Scientist: The target is an HMA domain-containing protein from Lactobacillales: MKQEIFVEGIKCEGCAKGVKEKFESVKGVESVSVDLKSKKVTVNAQSIVDKATFDAVLEGTKYSVVE

The starting nanobody, numbered sequentially along its chain, is: QVQLVESGGGLVQPGGSLRLSCAASGITSINYTMGWYRQAPGKQRELVARSRHNGGTEYADSVKGRFTISRDNDKSTVYLQMNSLKPEDTAVYYCNIRWFDIDEGEARESWGQGTQVTVSS

In silico complex, binder last:
């Protein structure tokens, strides 16, 4: 199952790596890729994960999930 | 186990003000979101305001400019200042806290018991 999630605050490769690592900690997530230009994060998971979960995992960071 | 205690509800006249408080206990994470939701009879619970760990805030369109959320991280407490209250603001207001449980890889949340706000002439 693939989801596209837009994340504000990604400005560099280090930011992209940080977001990828955070999203990979979510239960059921199999792989994550980040497109730095578009701020688009593509998540492959066993099932669709509520966007609120990705928002919660970013808590405490400068990144936030955009609608 | 996280527990939330709400206070500050009551009966006020239209145009009046109330300040809600919600204190969290038992929270072990430093990164959490707290917010207020409300539910009027026969309606779905809706977000009123949210205060993020990083200081970001979100408001429902119907309360923008009238309600202000703030938090005191030292006390694990969130406040909702409600000004220019209208009869349509009448509802039970629920405090919510949400965090990510790293060990389980899942979001967790807890709700308060609710506090009644009634705006009536």
């Amino acid at each position: 199952m693939k989801q596209e999630i837009f994340v504000e605050g990604i400005k560099c490769e280090g930011c992209a790596k940080g977001v990828k690592e955070k999203f990979e900690s979510v239960k059921g997530v199999e792989s994550v890729s980040v497109d730095l230009k578009s701020k688009k994060v593509t998540v492959n998971a066993q099932s669709i994960v509520d966007k609120a979960t990705f928002d919660a995992v970013l808590e405490g960071t400068k990144y936030s999930v955009v609608e | 186990q996280v527990q939330l205690v709400e206070s500050g509800g009551g009966l006020v006249q239209p145009g009046g003000s109330l300040r809600l408080s919600c204190a969290a206990s038992g929270i072990t994470s430093i990164n959490y979101t707290m917010g207020w939701y409300r539910q009027a009879p026969g309606k779905q619970r809706e977000l009123v305001a949210r205060s993020r760990h990083n200081g970001g805030t979100e408001y429902a369109d119907s309360v923008k400019g009238r309600f202000t959320i703030s938090r005191d991280n030292d006390k694990s407490t969130v406040y909702l200042q409600m000004n220019s209250l209208k009869p349509e603001d009448t509802a039970v207001y629920y405090c919510n806290i949400r965090w990510f449980d790293i060990d389980e890889g899942e979001a967790r949340e807890s709700w308060g018991q609710g506090t009644q706000v009634t705006v009536s002439s």

All structures and changes in binding here are predictions, not measurements.

If E104L is made in the binder's CDR3, does binding suffer?

Colleague: Yes, it is predicted to suffer. E104 only grazes target K27, and with leucine the binder has no reliable placement. So faint a contact doesn't explain the loss. The starting design remains the reference.

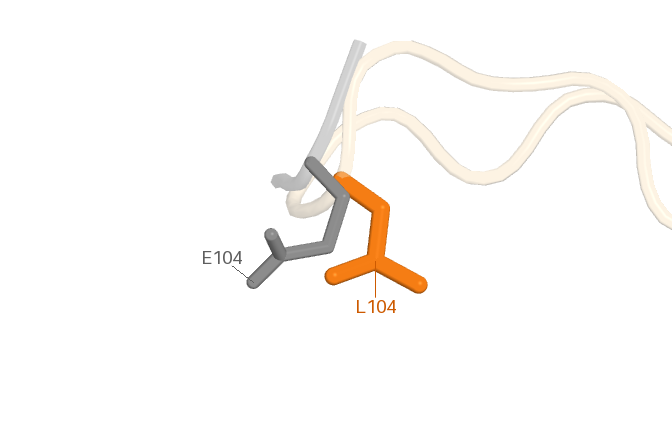
Binder mutation E104L, with the old side chain gray and the new one orange; target residues, blue in close-ups, are too distant to appear. Here and below, any dashes link polar atoms that lie close in one sampled model; the text follows the consensus of the predictions, so the two can differ.

Scientist: Would R52Y, in CDR2, compromise the binder's hold?

Colleague: Yes, the predicted hold weakens, so R52 stays. It forms a salt bridge with target D55, and the mutant's pose is uncertain. A neutral tyrosine presumably cannot replace that charge pairing.

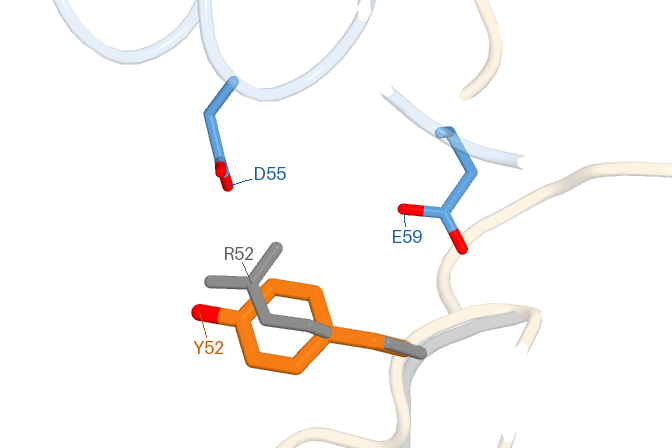
R52Y laid onto the earlier design's pose, beside target D55 and E59.

Scientist: Estimate whether F100L, in CDR3, improves, impairs or maintains binding.

Colleague: It impairs predicted binding, and F100 is kept. The ring rests against a hydrophobic patch formed by target V26, A56 and V57, while the mutant finds no clear pose. Leucine is also hydrophobic, but may be too small or differently shaped to cover the patch.

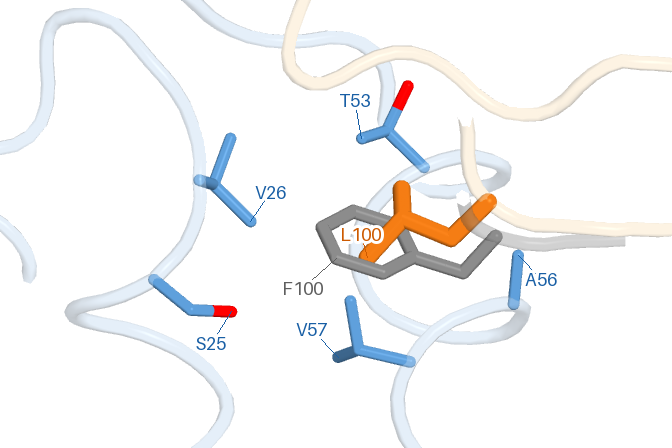
F100L with target S25, V26, T53, A56 and V57.

Scientist: How would you describe the impact of N54R+F100W?

Colleague: Negative, by prediction, so neither is adopted. N54, in CDR2, only brushes target E59 and T61, and the mutant cannot be placed with confidence. Tryptophan may be too bulky for the patch F100 covers, but the arginine could also be responsible.

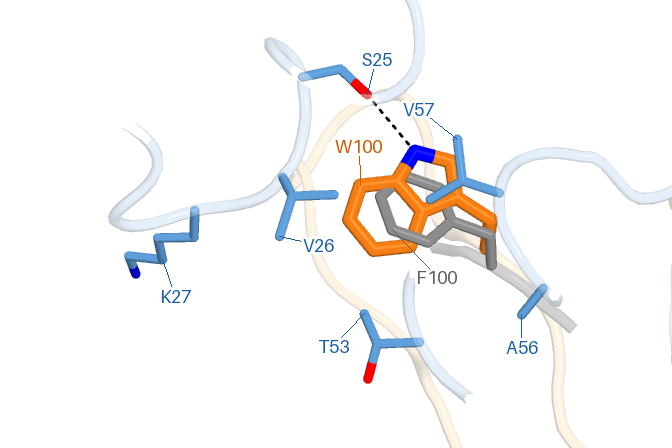
F100W with target S25, V26, K27, T53, A56 and V57.

Scientist: Is binding preserved, improved or reduced following T33R+F100L?

Colleague: Predicted binding is reduced, and the reference stands. T33, in CDR1, hydrogen-bonds to target E59; the mutant has no dependable pose. F100L is already unfavorable alone, so this says little about the arginine.

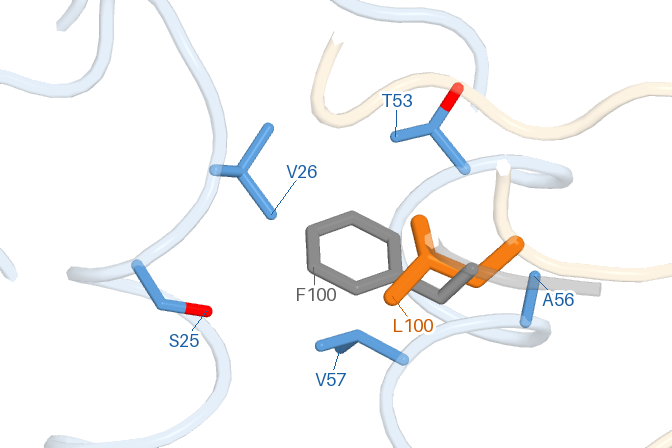
F100L, from T33R+F100L, near target V26, A56 and V57.

Scientist: Tell me whether T33A affects binding.

Colleague: It seems to: predicted binding improves greatly, and this mutant becomes the reference. Alanine gives up the hydrogen bond and hardly reaches target E59. Binder R52 now forms salt bridges with both target D55 and E59, so perhaps the smaller side chain makes room for that pairing. The gain comes even though binder E58 moves near the similarly charged target D55.

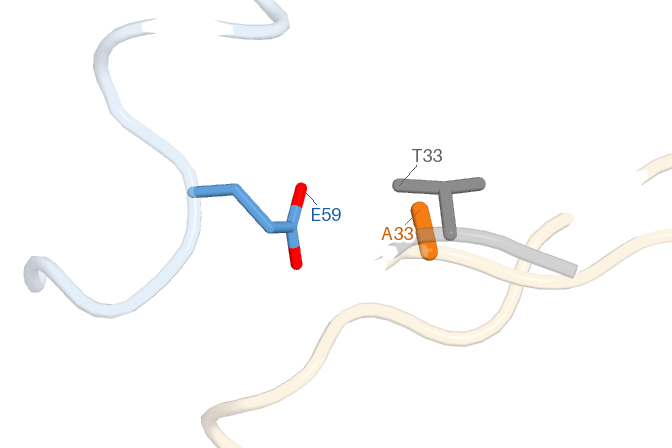
T33A beside target E59.

Scientist: If N31Q+R98E is made on that reference, does binding suffer?

Colleague: Yes, severely in the prediction, and both are dropped. N31, in CDR1, lies against target E59 and G60, while R98, in CDR3, forms a salt bridge with target D55 and touches A56. No trustworthy pose remains. Putting a negative charge opposite D55 is the likely cause, though it isn't tested alone.

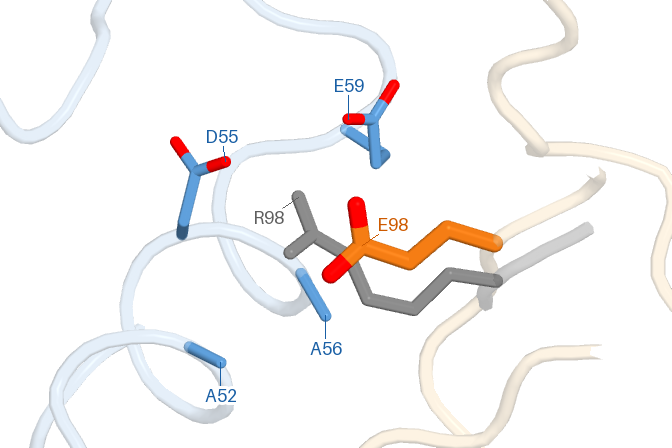
R98E with target A52, D55, A56 and E59.

Scientist: Would R52A+R98K likely compromise the hold?

Colleague: Yes, the computed hold is far weaker, so both arginines stay. Both pair with target D55, and R52 also with E59; without them the binder's position is unresolved. Alanine removes one charge, and lysine keeps the other but lacks arginine's broad hydrogen-bonding group. Their effects can't be separated here.

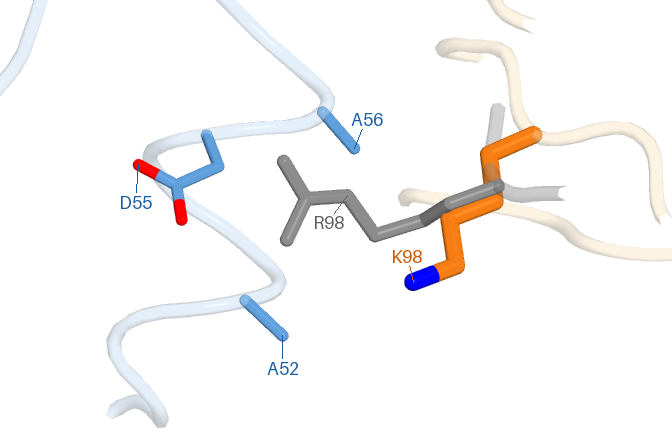
R98K with target A52, D55 and A56.

Scientist: What is your estimate for N54M: does it improve, impair or maintain binding?

Colleague: It is expected to impair binding, so N54 remains. The asparagine only skims target T61, whereas methionine settles against G60 and T61. Binder R52 also gains packing against target E59, and binder E58 moves away from target D55. These changes look harmless or helpful, so they don't explain the result.

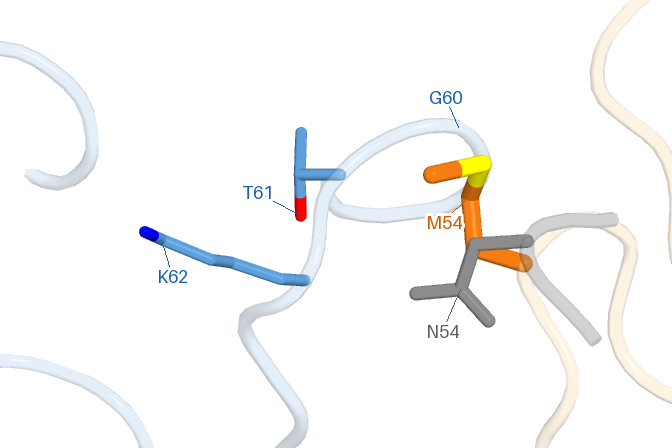
N54M with target G60, T61 and K62.

Scientist: What impact does E104L+E106Y have, in CDR3?

Colleague: Negligible, by prediction, and the reference is unchanged. Position 104 still grazes target K27. E106 loses its packing and salt bridge with K27, and the tyrosine scarcely reaches target T53. Binder F100 gains packing against T53 and binder A107 a backbone hydrogen bond to it, while binder R98 leaves target A56 and binder E58 moves away from target D55. Gains and losses may cancel.

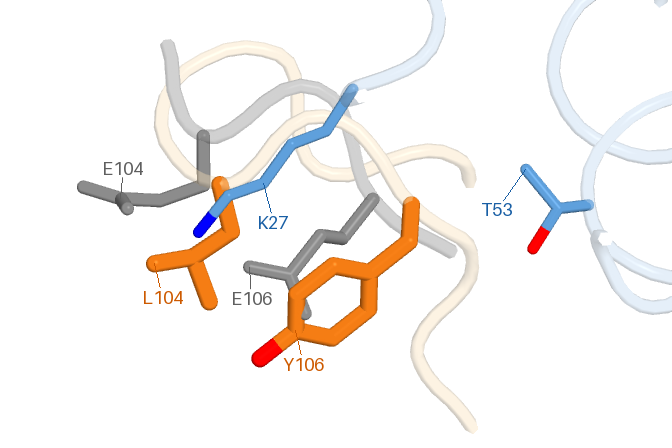
E104L+E106Y with target K27 and T53.

Scientist: With T33A in place, is binding preserved, improved or reduced by E104L alone?

Colleague: Preserved, the prediction says, and it isn't adopted. Either side chain makes only glancing contact with target K27. The same mutation is unfavorable in the starting design, so its effect seems to depend on the rest of the binder.

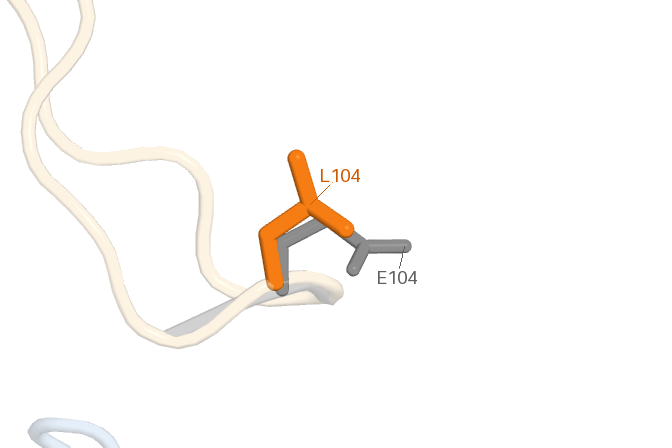
E104L, with no target residue near enough to draw.

Scientist: Tell me whether G105R+E106Y changes how the binder binds.

Colleague: It appears to: modelled binding improves, giving a new reference. R105 keeps glycine's backbone-to-backbone hydrogen bond with target K27, lies along V26 and K27, and hydrogen-bonds to the backbone of S25. Y106 trades the K27 salt bridge for packing against target V49 and T53 and a hydrogen bond to the backbone of D50. Binder R98 also gains contact with target A52, and binder F100 and A107 with target T53. E106Y brings no gain alongside E104L, so the arginine may help directly or by seating the tyrosine.

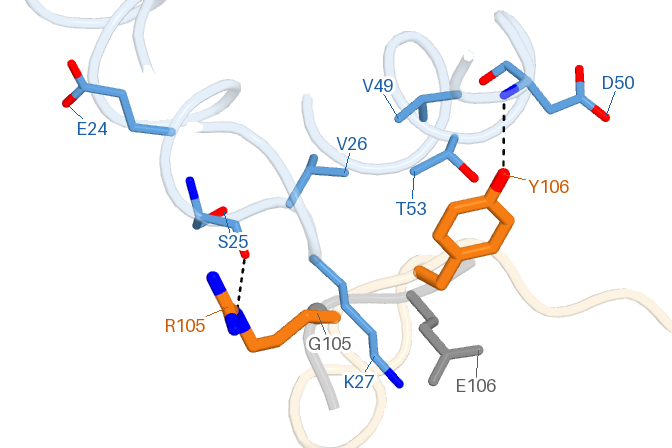
G105R+E106Y with target S25, V26, K27, V49, D50 and T53.

Scientist: If Y106W follows, does binding suffer?

Colleague: No, it is predicted to hold steady, and Y106 stays. Tryptophan still covers target V49 and T53, extends to V26 and K27, and hydrogen-bonds to T53 instead of D50. Either aromatic seems to suit this surface, with no evident reward for extra size.

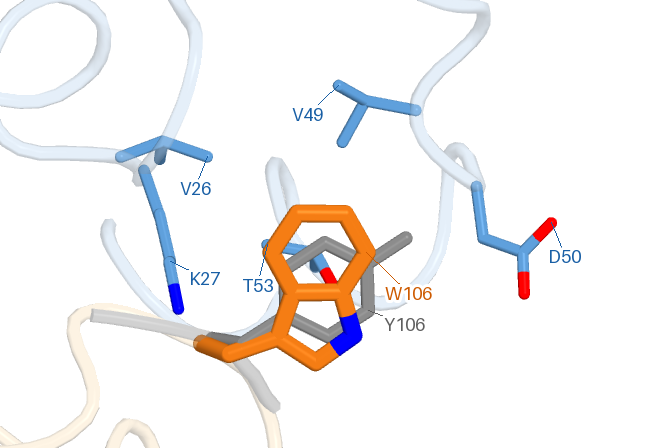
Y106W with target V26, K27, V49, D50 and T53.

Scientist: Is R105T+Y106S likely to compromise the hold?

Colleague: Yes, the predicted hold weakens sharply, and the pair is discarded. The mutant has no convincing pose. These short polar side chains probably cannot replace the arginine along target S25 to K27 or the ring over V49 and T53, though each one's share is unknown.

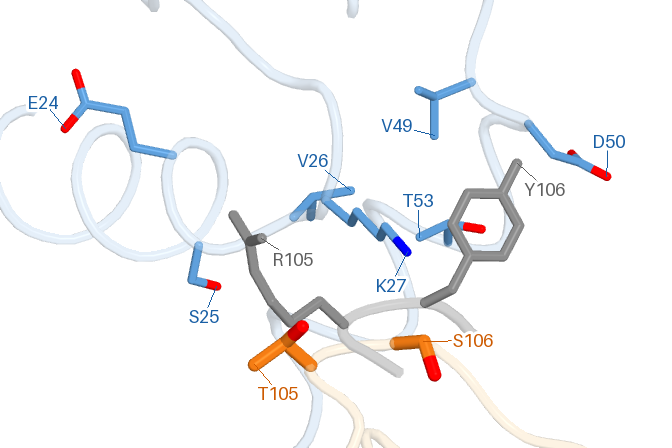
R105T+Y106S with target S25, V26, K27, V49, D50 and T53.

Scientist: Estimate whether H53S+E104L improves, impairs or maintains binding.

Colleague: It improves predicted binding, and both mutations enter the reference. H53, in CDR2, rests against target E59 and G60, with a backbone hydrogen bond to E59. Serine keeps that bond and the E59 packing, and adds hydrogen bonds to E59 and the backbone of G60. Binder position 104 still only brushes target K27. Since E104L alone shows no benefit in earlier references, the compact hydroxyl side chain is the likelier source of the gain.

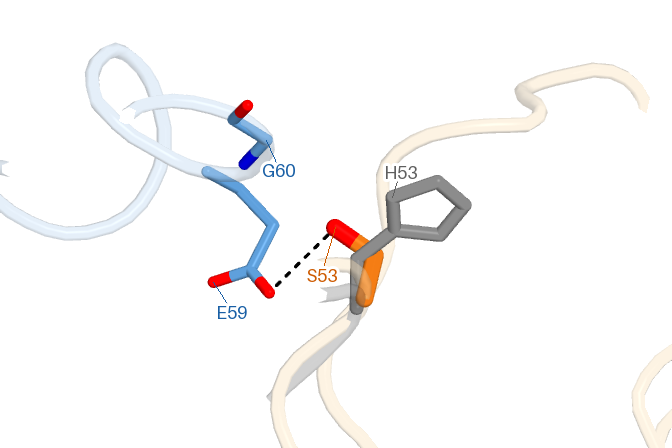
H53S with target E59 and G60.

Scientist: How would you describe the impact of G56R+I102E?

Colleague: Negligible, as computed, so neither is kept. Binder G56, in CDR2, has no stable target contact, while arginine there forms a salt bridge with target E8 and a hydrogen bond to S64. Position 102, in CDR3, makes no lasting contact either way. The contacts don't explain why the new bonds bring no gain.

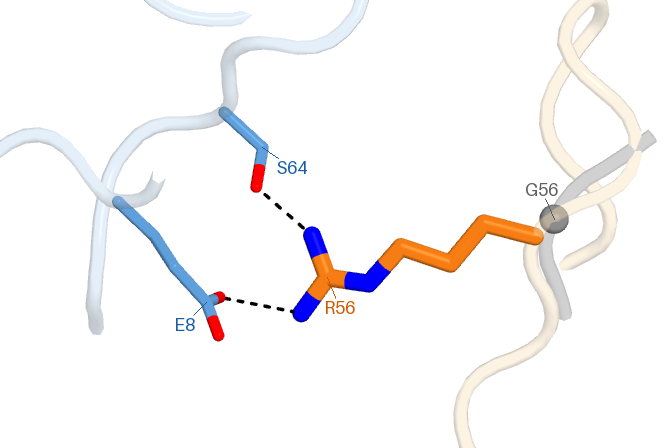
G56R with target E8 and S64.

Scientist: Is binding preserved, improved or reduced following I102E alone?

Colleague: It is predicted to be preserved, and I102 stays. Neither side chain steadily engages the target. This suggests that I102E isn't hiding a benefit from G56R in the previous mutant.

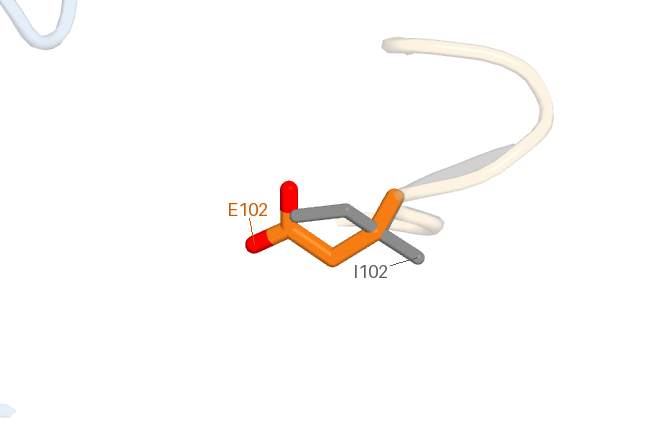
I102E, with no target residue within drawing range.

Scientist: Tell me whether I30K+N31Q, in CDR1, affects binding.

Colleague: It doesn't appear to in the prediction, so the reference stands. Position 30 has no persistent contact before or after. The longer Q31 reaches target G60 as well as E59, but binder S53 loses its hydrogen bond to that glycine's backbone, perhaps an even trade.

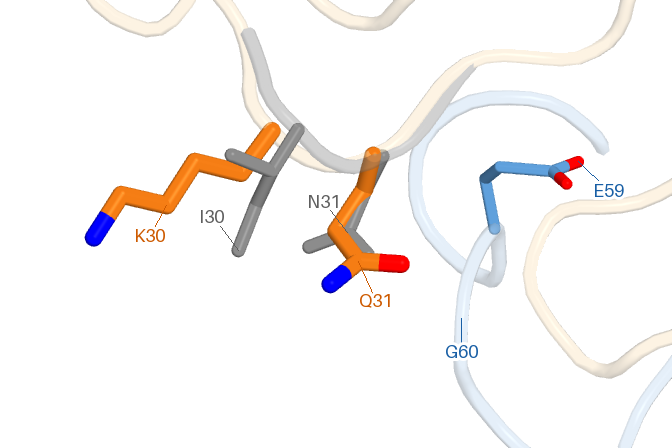
I30K+N31Q with target E59 and G60.

Scientist: If L104F+Y106R is made, does binding suffer?

Colleague: Yes, it is expected to, and neither is kept. F104, like leucine, only grazes target K27. R106 hardly reaches target T53, losing tyrosine's packing and its hydrogen bond to the target's D50 backbone. Losing that ring is the more plausible cause, though it isn't isolated.

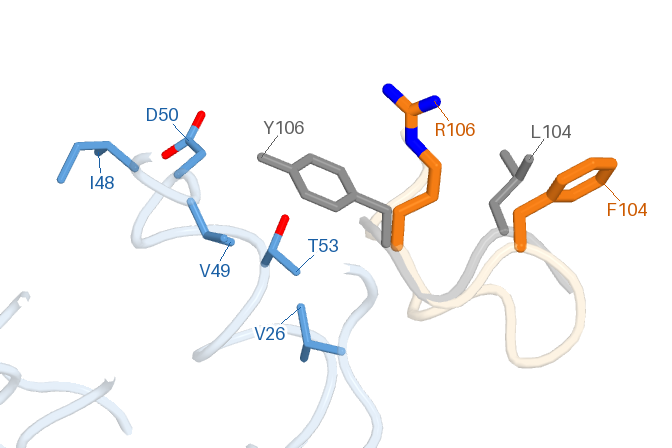
L104F+Y106R with target V26, I48, V49, D50 and T53.

Scientist: Which design is best overall?

Colleague: T33A+H53S+E104L+G105R+E106Y, which has a confidently modelled interface and is predicted to bind far better than the start: QVQLVESGGGLVQPGGSLRLSCAASGITSINYAMGWYRQAPGKQRELVARSRSNGGTEYADSVKGRFTISRDNDKSTVYLQMNSLKPEDTAVYYCNIRWFDIDLRYARESWGQGTQVTVSS

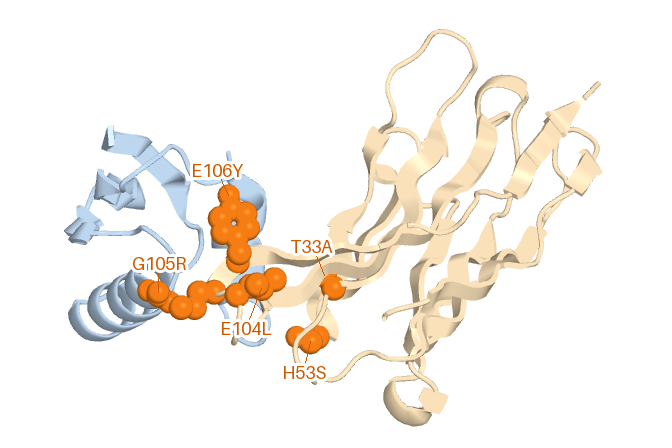
The final complex, with the target pale blue, the binder pale orange and side chains that differ from the start as orange spheres.

Scientist: What does this target want from a binder?

Colleague: The predictions favor arginines at binder positions 52 and 98 facing target D55, with R52 also reaching E59. Near target E59 and G60, they favor small binder side chains: alanine at 33 and probably serine at 53. In CDR3, they favor phenylalanine at 100 over target V26, A56 and V57, and arginine at 105 along target S25 to K27 together with tyrosine or tryptophan at 106 over target V49 and T53.

They argue against replacing the arginines at 52 and 98, and against leucine at 100, methionine at 54 or short polar residues at both 105 and 106. Binder positions 30, 56 and 102 seem tolerant of the changes tried, while 104 depends on context. Extra contacts alone don't ensure better predicted binding.